Designing an antibody Fv against ribosomal silencing factor RsfS

The target is RsfS from Ignavibacteriota, a member of a protein family that keeps the ribosomal subunits from joining.

Target sequence: MAVTVKKPRTVKGFATLCAQLAAEKLAENIQILDLTKIESAPADYFVICTCQSDTQVRAVAGIVEQGGKEAGSGIPRSEGWDSQWIIIDFFDVVVHIMHHEARDFYKLEKMWSDAEFSILNENSNVVPLKAPTKNSKKSVEIVPEKE

Starting Fv: VH: EVQLVQSGPELKKPGASVKVSCKASGYTIIFLFINWVRQAPGQGLEWMGWIEAGNGEATYADDFKGRFVFSLDTSVSTAYLQISSLKAEDTAVYYCERLLGSNNWGQGTLVTVSS VL: DIQVTQSPSSLSASVGDRVTITCITSTDKPYLFNWYQQKPGKVPKLLISGASRRKPGVPSRFSGSGSGTDFTLTISSLQPEDVATYYCLQMWDEQGTFGQGTKVEIK

The two are predicted to dock like this:
């Protein structure tokens, strides 16, 4: 079923739209990272997905860029169009479209392991993957511990 | 297009410190990974490691753990390499480079350590 | 911990010759394997990524091949502007290692 582009009301909704657009071009291992509780994070959300070829990387990036614009994001910043890793920066949401070799090497999800992770299920609905890591035990600790 | 512009040459005495800057220009997107590469005079390239821009986490090659520190100031889109307790063998050109497979190398910064 | 052995350390060839440069790695699981060209007095330039992906603007006479531990850069017909030092870079397990370089000259 084709993804219908409508204007999301929230930043999380926009991240979900980007993930769904990537899925329409058959990107795999699509993860939505909620970074909103991480101090100094470069965005509120990452969307990370995996492609099997350079051609697929460009196709997924194209549909995400175009769909985001149609959903009202304005013109995103982008780079990496000649590489294994294209970044589309919608400011609050950054979409990482990665060849499987780049995904395996850079291990972005491990670098951002404190994020709250979500995936798309088979019905294109967002479901949690794992809880945020417990790094709030330092000097100011009213934050609940969890795994 | 993105350009990496490095700070100018440095002449230092042994035991001093130096901080090399690498400023990104063009698109203002902060880069996810900045590599640092060293080249001593007449020698080959040495991979020093990288820094991930968003969280400031650095990965160092084994030979560069200790006196070499990567850092980042995202407000000015600038990565830094700091070398402490400089030794004569630290004399080299230091390059910054982006890992996205684009051909974006800084112009290099010569650091000379001599008495 | 990754070791990369690049050969030869230098070579001299005539214009039009086929030139082959080899890197042998200590591990058979490189995720990223790149070839760089550094012309005299210039900064390095990425030629080949992922062992075989020629970057835009790189002449078709340059090609890369290999898998596992053995990787090869080939210049099918050497040109005067190809005088440079060539380096391979292997990245695996969050570590990178350059080969020691191959200086290519024209006879």
């Amino acid at each position: 079923m084709a993804v219908t582009v409508k204007k999301p009301r929230t930043v999380k909704g926009f991240a979900t739209l980007c993930a769904q657009l990537a899925a329409e071009k058959l990107a795999e291992n699509i993860q939505i990272l909620d970074l909103t509780k991480i101090e100094s994070a470069p965005a509120d959300y990452f969307v990370i997905c995996t492609c099997q070829s350079d051609t697929q990387v460009r196709a997924v990036a194209g549909i995400v860029e175009q769909g985001g614009k149609e959903a009202g994001s304005g013109i995103p910043r982008s780079e990496g169009w000649d590489s294994q890793w294209i970044i589309i920066d919608f400011f609050d949401v950054v979409v990482h479209i990665m060849h499987h070799e780049a995904r395996d090497f850079y291990k972005l999800e491990k670098m951002w392991s404190d994020a709250e992770f979500s995936i798309l299920n088979e019905n294109s609905n967002v479901v949690p993957l794992k809880a945020p890591t417990k790094n709030s035990k330092k000097s100011v600790e009213i934050v609940p511990e969890k795994e | 297009e993105v350009q990496l512009v490095q700070s100018g040459p440095e002449l230092k005495k042994p035991g001093a410190s130096v901080k090399v800057s690498c400023k990104a220009s063009g698109y203002t997107i902060i880069f996810l990974f900045i590599n640092w590469v060293r080249q001593a005079p007449g020698q080959g390239l040495e991979w020093m490691g990288w820094i991930e821009a968003g969280n400031g986490e650095a990965t160092y090659a084994d030979d560069f753990k200790g006196r070499f520190v990567f850092s980042l100031d995202t407000s000015v889109s600038t990565a830094y390499l700091q070398i402490s307790s400089l030794k004569a063998e630290d004399t080299a050109v230091y390059y910054c480079e982006r890992l996205l497979g684009s051909n974006n190398w800084g112009q290099g910064t010569l650091v000379t350590v001599s008495s | 911990d990754i070791q990369v052995t690049q050969s030869p350390s230098s070579l001299s060839a005539s214009v039009g010759d086929r030139v082959t440069i080899t890197c042998i790695t200590s591990t058979d699981k490189p995720y990223l394997f790149n070839w760089y060209q550094q012309k005299p007095g210039k900064v390095p330039k990425l030629l080949i990524s992922g062992a075989s992906r020629r970057k835009p603007g790189v002449p078709s006479r340059f090609s890369g091949s290999g898998s596992g531990t053995d990787f090869t850069l080939t210049i099918s017909s050497l040109q005067p502007e190809d005088v440079a030092t060539y380096y391979c870079l292997q990245m695996w397990d969050e570590q990178g290692t350059f080969g020691q370089g191959t200086k290519v000259e024209i006879k």

The site spans strands, helices and loops. At the start, the heavy chain covers the target's strand residues Trp85 and Ile87, near the charged Arg77, Glu79 and Asp89. Both chains meet the helical Phe105 and Tyr106, and the light chain reaches Asp54, Asp82 and Glu101. Binder residues are marked heavy or light, and all others belong to the target. Numbering is sequential along each chain and follows no antibody scheme. Every structure and binding effect here is computed, and none is measured.

The first trial, heavy Leu32Tyr + heavy Ser102Ile + light Arg53Thr, produces weaker predicted binding than the starting design. Heavy Leu32 originally rests on Trp85 and Ile87, heavy Ser102 grazes Asp82, and light Arg53 forms salt bridges with Asp54 and Glu101. Threonine cannot supply that charge, but the variant has no reliable placement on the target, so the cause stays open.

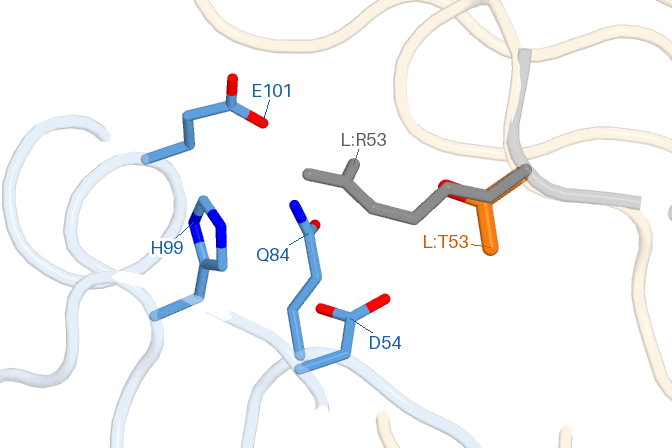
Light Arg53Thr, overlaid on the earlier pose near Asp54, Gln84 and Glu101, with the old side chain gray, the new one orange and target residues blue. Only one of the repeated predictions is pictured each time, with dashes for its possible hydrogen bonds; the text goes by what most predictions agree on, which may be fewer bonds.

When heavy Gly54Val + light Met91Ile is introduced, the modelled complex is weaker. Heavy Gly54 sits at the edge of Ser40, Pro42 and Trp112, and light Met91 lies against Phe105. Both replacements branch close to the backbone and might crowd these spots, though the new contacts cannot be established.

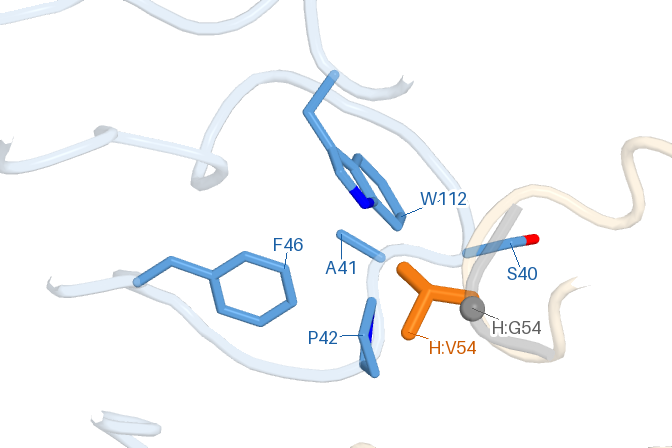
Heavy Gly54Val, overlaid on the earlier pose near Ser40, Pro42 and Trp112.

After heavy Ile29Phe + heavy Leu32Tyr, the binder is predicted to bind more loosely. Heavy Ile29, in CDR-H1, lies over Arg77 and Asp89, close to where heavy Leu32 covers Trp85 and Ile87. Adding both rings beside heavy Phe31 may overfill the loop, but no dependable pose is available to show it.

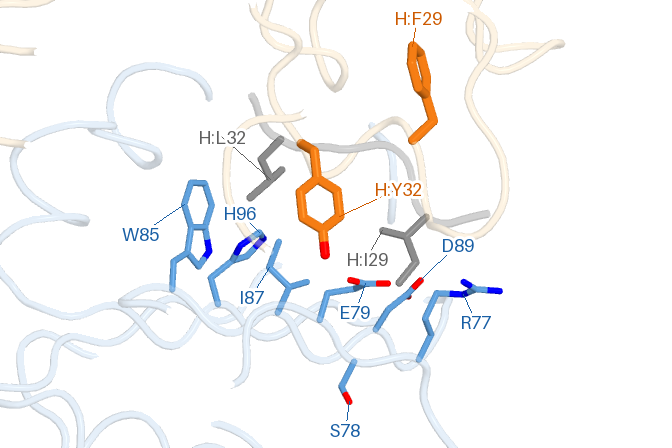
Heavy Ile29Phe and heavy Leu32Tyr near Arg77, Trp85, Ile87 and Asp89.

For heavy Asn55Tyr + heavy Arg98Ala, we'd expect binding to be weaker than that of the running best, still the starting design. Heavy Asn55 only brushes Met111 and Trp112, whereas heavy Arg98 in CDR-H3 pairs with Glu79. Alanine cannot keep that salt bridge, a plausible cost, although the variant's position is uncertain.

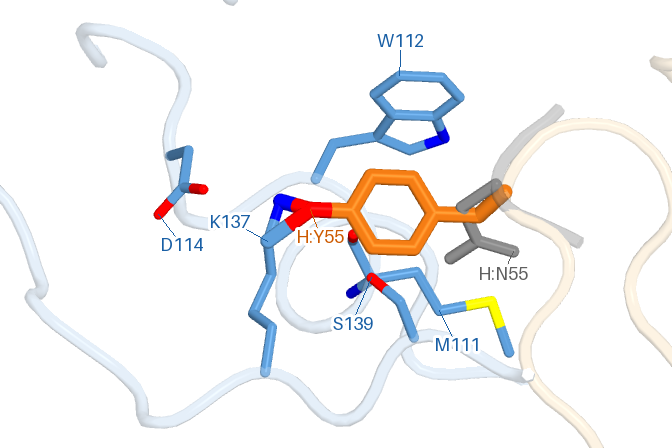
Heavy Asn55Tyr near Met111 and Trp112.

Against the running best, heavy Asn55Thr + light Arg53Lys loses on predicted affinity. Lysine keeps the charge that light Arg53 offers Asp54 and Glu101, and threonine replaces a marginal contact with Met111 and Trp112. Mild as both look, the complex is too poorly defined to explain the loss.

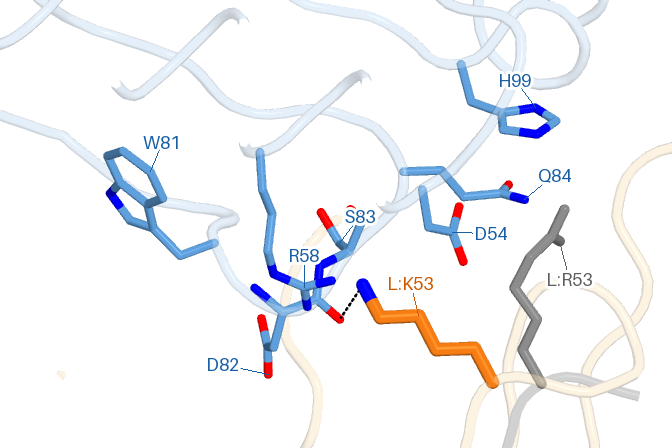
Light Arg53Lys near Asp54, Arg58 and Asp82.

What light Pro30Arg + light Trp92Tyr + light Glu94Gln produces is tighter predicted binding, and this becomes the running best. Light position 30 makes no lasting contact before or after, and light Tyr92 skims Phe105 as the tryptophan did. Light Gln94 still brushes Phe105 and now also Lys107, while the unchanged light Tyr31 gains contact with Glu101. A more positive light chain may suit this acid-rich site, but the direct contacts explain little.

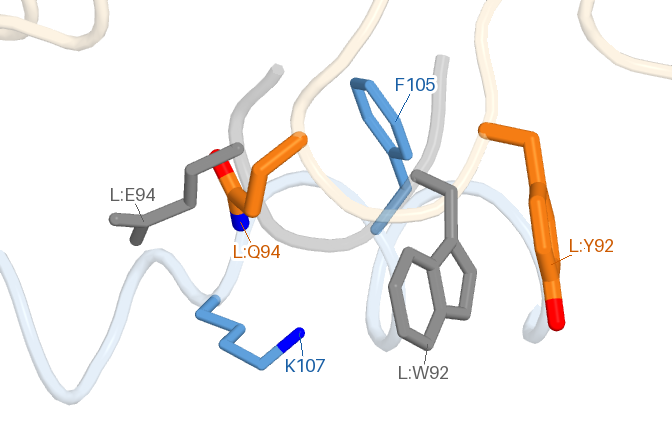
Light Glu94Gln and light Trp92Tyr near Phe105 and Lys107.

When heavy Ile30Lys + light Gly96Ser is introduced, the modelled complex is tighter, and both are carried forward. Heavy Lys30 touches Pro42 less than the isoleucine did, while light Ser96 just reaches Phe105, which glycine did not. Elsewhere, heavy Tyr27 gains a hydrogen bond to Asp89 and light Leu32 settles against Glu101. The benefit may therefore come indirectly, through how the loops sit.

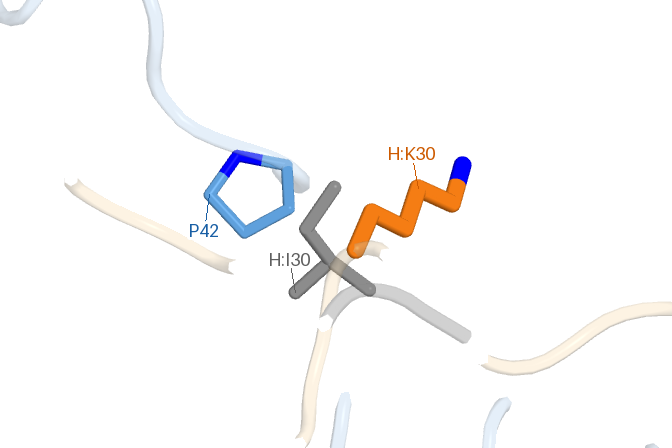
Heavy Ile30Lys beside Pro42.

After heavy Glu52His + light Arg53Thr, the binder is predicted to bind about as before, so the running best stays. Heavy His52 keeps the glutamate's contact with Met111 and adds Trp112. Light Thr53 only skims Asp54, Asp82 and Gln84, giving up the salt bridge to Asp54 but also removing a positive charge near Arg58. Heavy Tyr27 loses its packing against Asp89. Gains and losses may cancel, and light Arg53 appears replaceable in this setting.

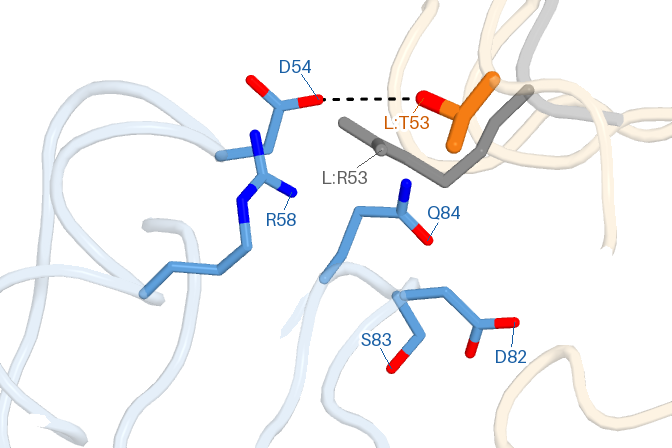
Light Arg53Thr near Asp54, Arg58 and Asp82.

For light Lys55Gln + light Met91Leu + light Gln94Met, we'd expect binding to be much weaker than the running best's. In the running best, light Lys55 forms a salt bridge with Asp82, light Met91 meets Phe105 and light Gln94 meets Lys107. The variant cannot be placed reliably. Losing the charge could matter, as could again swapping the flexible methionine for a branched side chain.

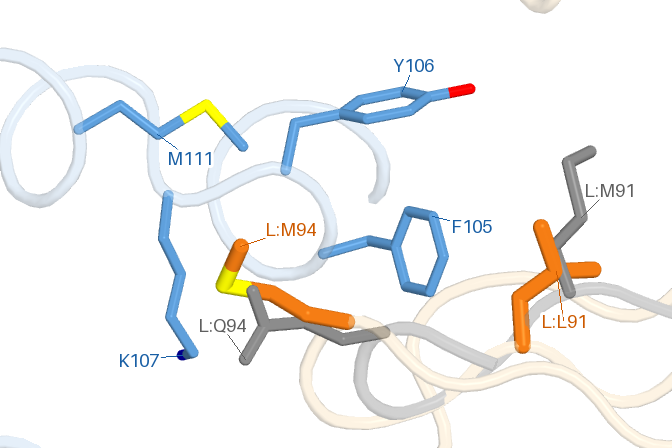
Light Gln94Met and light Met91Leu near Phe105 and Lys107.

Against the running best, heavy Phe31Leu + heavy Leu32Tyr wins by a wide margin on predicted affinity and takes its place. Heavy Leu31 covers the same hydrophobic patch as the phenylalanine: Pro42, Phe46 and Val94. Heavy Leu32 has by now been only grazing Glu79, whereas the tyrosine hydrogen-bonds to it and lays its ring on Ile87. Heavy Lys30 gains a hydrogen bond to the Ser40 backbone, while heavy Tyr27 leaves Arg77 and Asp89. This tyrosine also appeared in two losing variants that kept heavy Phe31, so a smaller neighbor may give it room, though those variants differed elsewhere too.

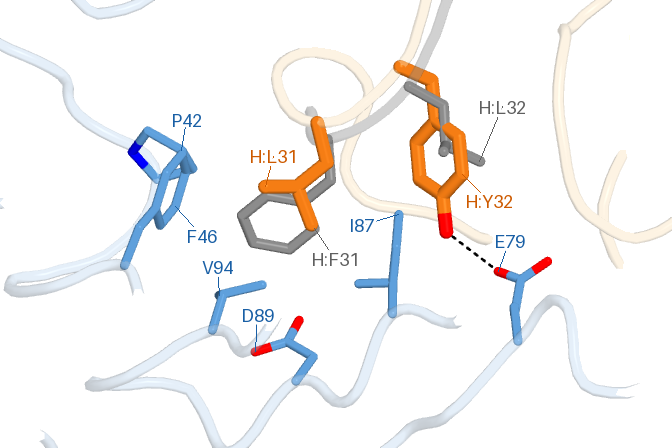
Heavy Phe31Leu and heavy Leu32Tyr near Pro42, Phe46, Glu79, Ile87 and Val94.

What heavy Lys30Arg + heavy Tyr32Phe produces is far weaker predicted binding. Heavy Arg30 stays on Pro42 but lacks the lysine's hydrogen bond to the Ser40 backbone. Heavy Phe32 still reaches Ile87 but presents Glu79 with a ring that has no hydroxyl. Despite some new contacts elsewhere, the result suggests that one or both of the lost hydrogen bonds matter.

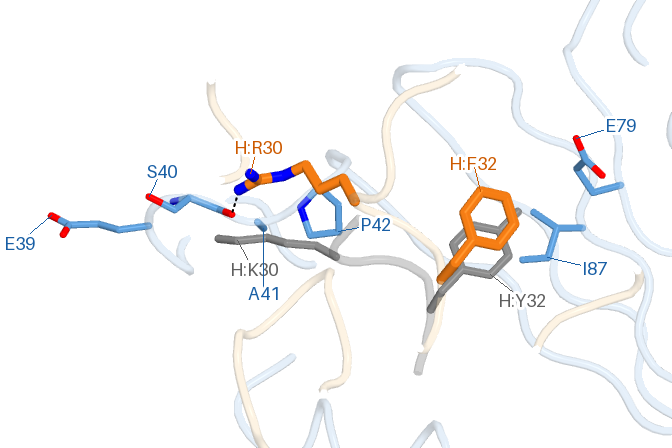
Heavy Lys30Arg and heavy Tyr32Phe near Ser40, Pro42, Glu79 and Ile87.

When heavy Tyr27Lys + light Tyr31Met is introduced, the modelled complex is weaker and the pose shifts. Heavy position 27 merely trades a faint contact with Glu79 for one with Arg77. Light Tyr31, however, nestles among Asp54, Gln84, His99 and Glu101, with backbone hydrogen bonds involving Gln84 and Glu101, and methionine only grazes Glu101. Heavy Lys30 exchanges Ser40 for a salt bridge with Asp89, and heavy Leu31 leaves Pro42 and Phe46. The light-chain ring may help hold the whole Fv in register.

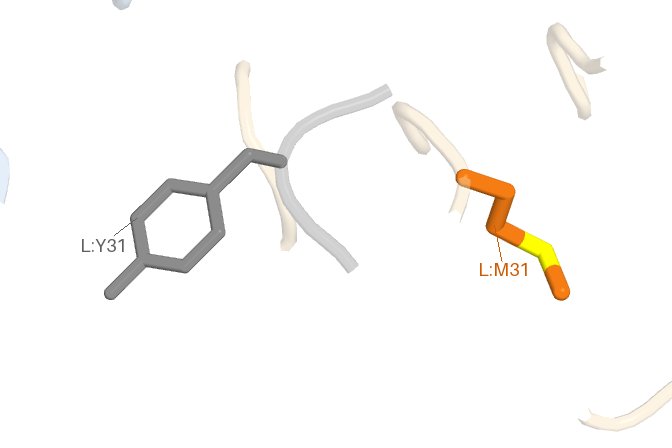
Light Tyr31Met, with the old binder overlaid on the new pose and no target residue near enough to draw.

After heavy Phe33Met + heavy Arg98Thr, the binder is predicted to bind much more loosely. Heavy Met33 retains Trp85, Tyr106 and Met111 but misses Leu108, which the phenylalanine reaches. Heavy Thr98 has no stable contact in place of the salt bridge to Glu79. Heavy Leu99 also loses Tyr106, and heavy Lys30 its bond to Ser40. Both variants lacking heavy Arg98 fare poorly, which suggests the charge pair is useful without isolating it.

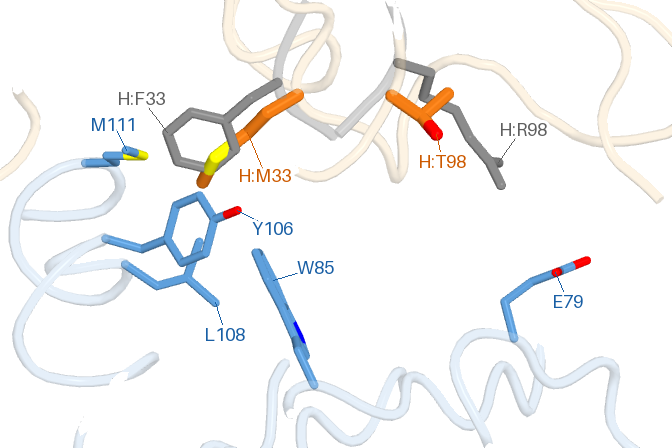
Heavy Phe33Met and heavy Arg98Thr near Glu79, Trp85, Tyr106, Leu108 and Met111.

For heavy Thr28Tyr + light Leu32Lys + light Gln94Tyr, we'd expect binding to be far weaker than the running best's. Heavy Thr28 skirts Pro42, Arg77 and Asp89, light Leu32 lies against Glu101 and Phe105, and light Gln94 meets Lys107. A charge beside Phe105 or the added ring bulk could be unwelcome, but with no trustworthy pose this is conjecture.

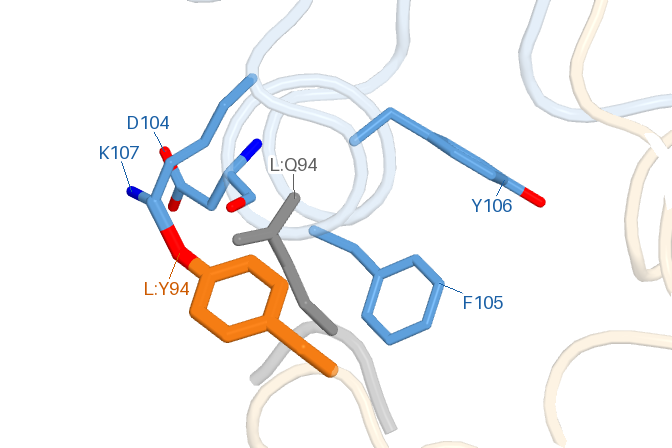
Light Gln94Tyr near Phe105 and Lys107.

Against the running best, heavy Leu31Pro + light Pro56Ile loses on predicted affinity. Heavy Pro31 only brushes Pro42 and Phe46 and no longer reaches Val94. Light Ile56 keeps the contact with Asp82 and adds a backbone hydrogen bond to it, which proline cannot donate, and the heavy Gly101 backbone bonds to Ser83. These gains apparently fail to offset the poorer cover of the hydrophobic patch.

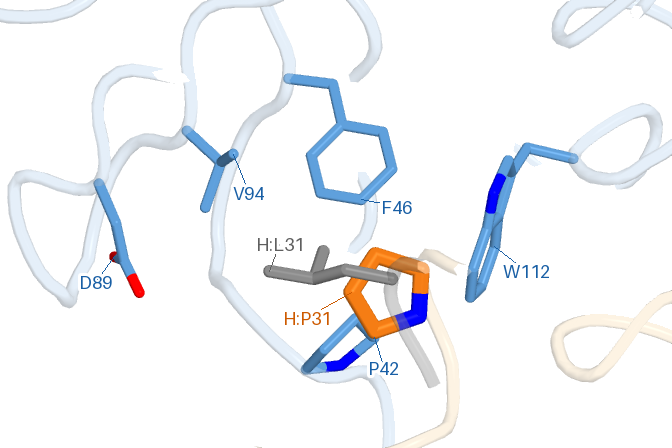
Heavy Leu31Pro near Pro42, Phe46 and Val94.

What heavy Gly54Met + light Gln94Arg produces is much weaker predicted binding. Heavy Met54 presses against Trp112, which glycine only grazed. Light Arg94 trades contact with Lys107 for a hydrogen bond to the Tyr106 backbone, and light Arg30 gains bonds to His100 and Asp104. Meanwhile, heavy Phe33 loses Leu108, heavy Asn55 loses Met111 and light Lys29 loses Glu101. The longer side chains may disturb the existing fit, though the contacts do not clearly explain so large a loss.

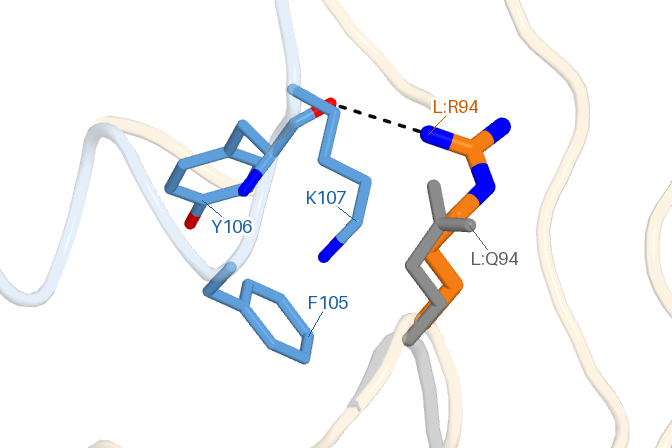
Light Gln94Arg near Phe105, Tyr106 and Lys107.

When heavy Leu31Tyr + light Arg30Tyr + light Pro56Leu is introduced, the modelled complex is far weaker. Heavy Tyr31 keeps the leucine's patch, extends to Ile87 and hydrogen-bonds to Asp89. Light Tyr30 loses the arginine's faint contact with Glu101, and light Leu56 adds a backbone hydrogen bond to Asp82. Yet heavy Phe33 loses Leu108, light Lys29 loses Glu101 and light Tyr31 leaves Asp54 for Asp104 and Phe105. Local gains seem to come at the expense of the wider fit, perhaps again from crowding in CDR-H1.

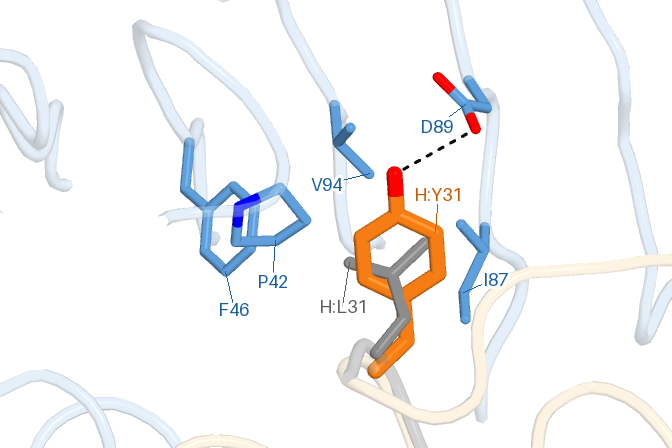
Heavy Leu31Tyr near Pro42, Phe46, Ile87, Asp89 and Val94.

The best design overall carries heavy Ile30Lys + heavy Phe31Leu + heavy Leu32Tyr + light Pro30Arg + light Trp92Tyr + light Glu94Gln + light Gly96Ser. It is predicted to bind far more tightly than the start, with a confidently modelled interface.

Final Fv: VH: EVQLVQSGPELKKPGASVKVSCKASGYTIKLYFINWVRQAPGQGLEWMGWIEAGNGEATYADDFKGRFVFSLDTSVSTAYLQISSLKAEDTAVYYCERLLGSNNWGQGTLVTVSS VL: DIQVTQSPSSLSASVGDRVTITCITSTDKRYLFNWYQQKPGKVPKLLISGASRRKPGVPSRFSGSGSGTDFTLTISSLQPEDVATYYCLQMYDQQSTFGQGTKVEIK

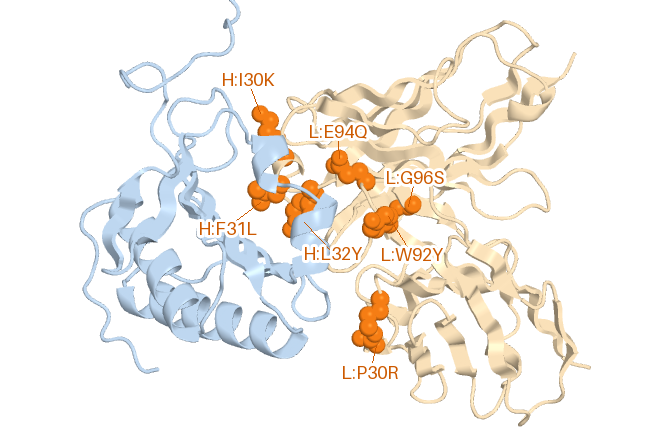
The whole final complex, with the target pale blue, the binder pale orange and the side chains that differ from the start as orange spheres.

The predictions favor a CDR-H1 that combines hydrophobic cover with well-placed polar groups. That means heavy Lys30 for the Ser40 backbone, a medium-sized heavy Leu31 on Pro42, Phe46 and Val94, and heavy Tyr32 offering its ring to Ile87 and its hydroxyl to Glu79. The aromatic heavy Phe33 spans Trp85, Tyr106, Leu108 and Met111. Around it, heavy Trp50, heavy Leu99 and heavy Leu100 extend the hydrophobic cover, and heavy Arg98 gives Glu79 a positive partner.

On the light chain, they favor an aromatic light Tyr31 beside Gln84 and Glu101, nonpolar light Leu32 and light Met91 against Phe105, a positive light Lys55 for Asp82, and a neutral, polar light Gln94 by Lys107. They lean against proline or a ring at heavy 31 beside heavy Tyr32, larger residues at heavy 54, branched ones at light 91, and giving up the bonds to Glu79. Because the replacements were tested in groups, each preference is an inference. Overall, the predictions favor keeping both chains seated together over gaining a local contact that disturbs the rest.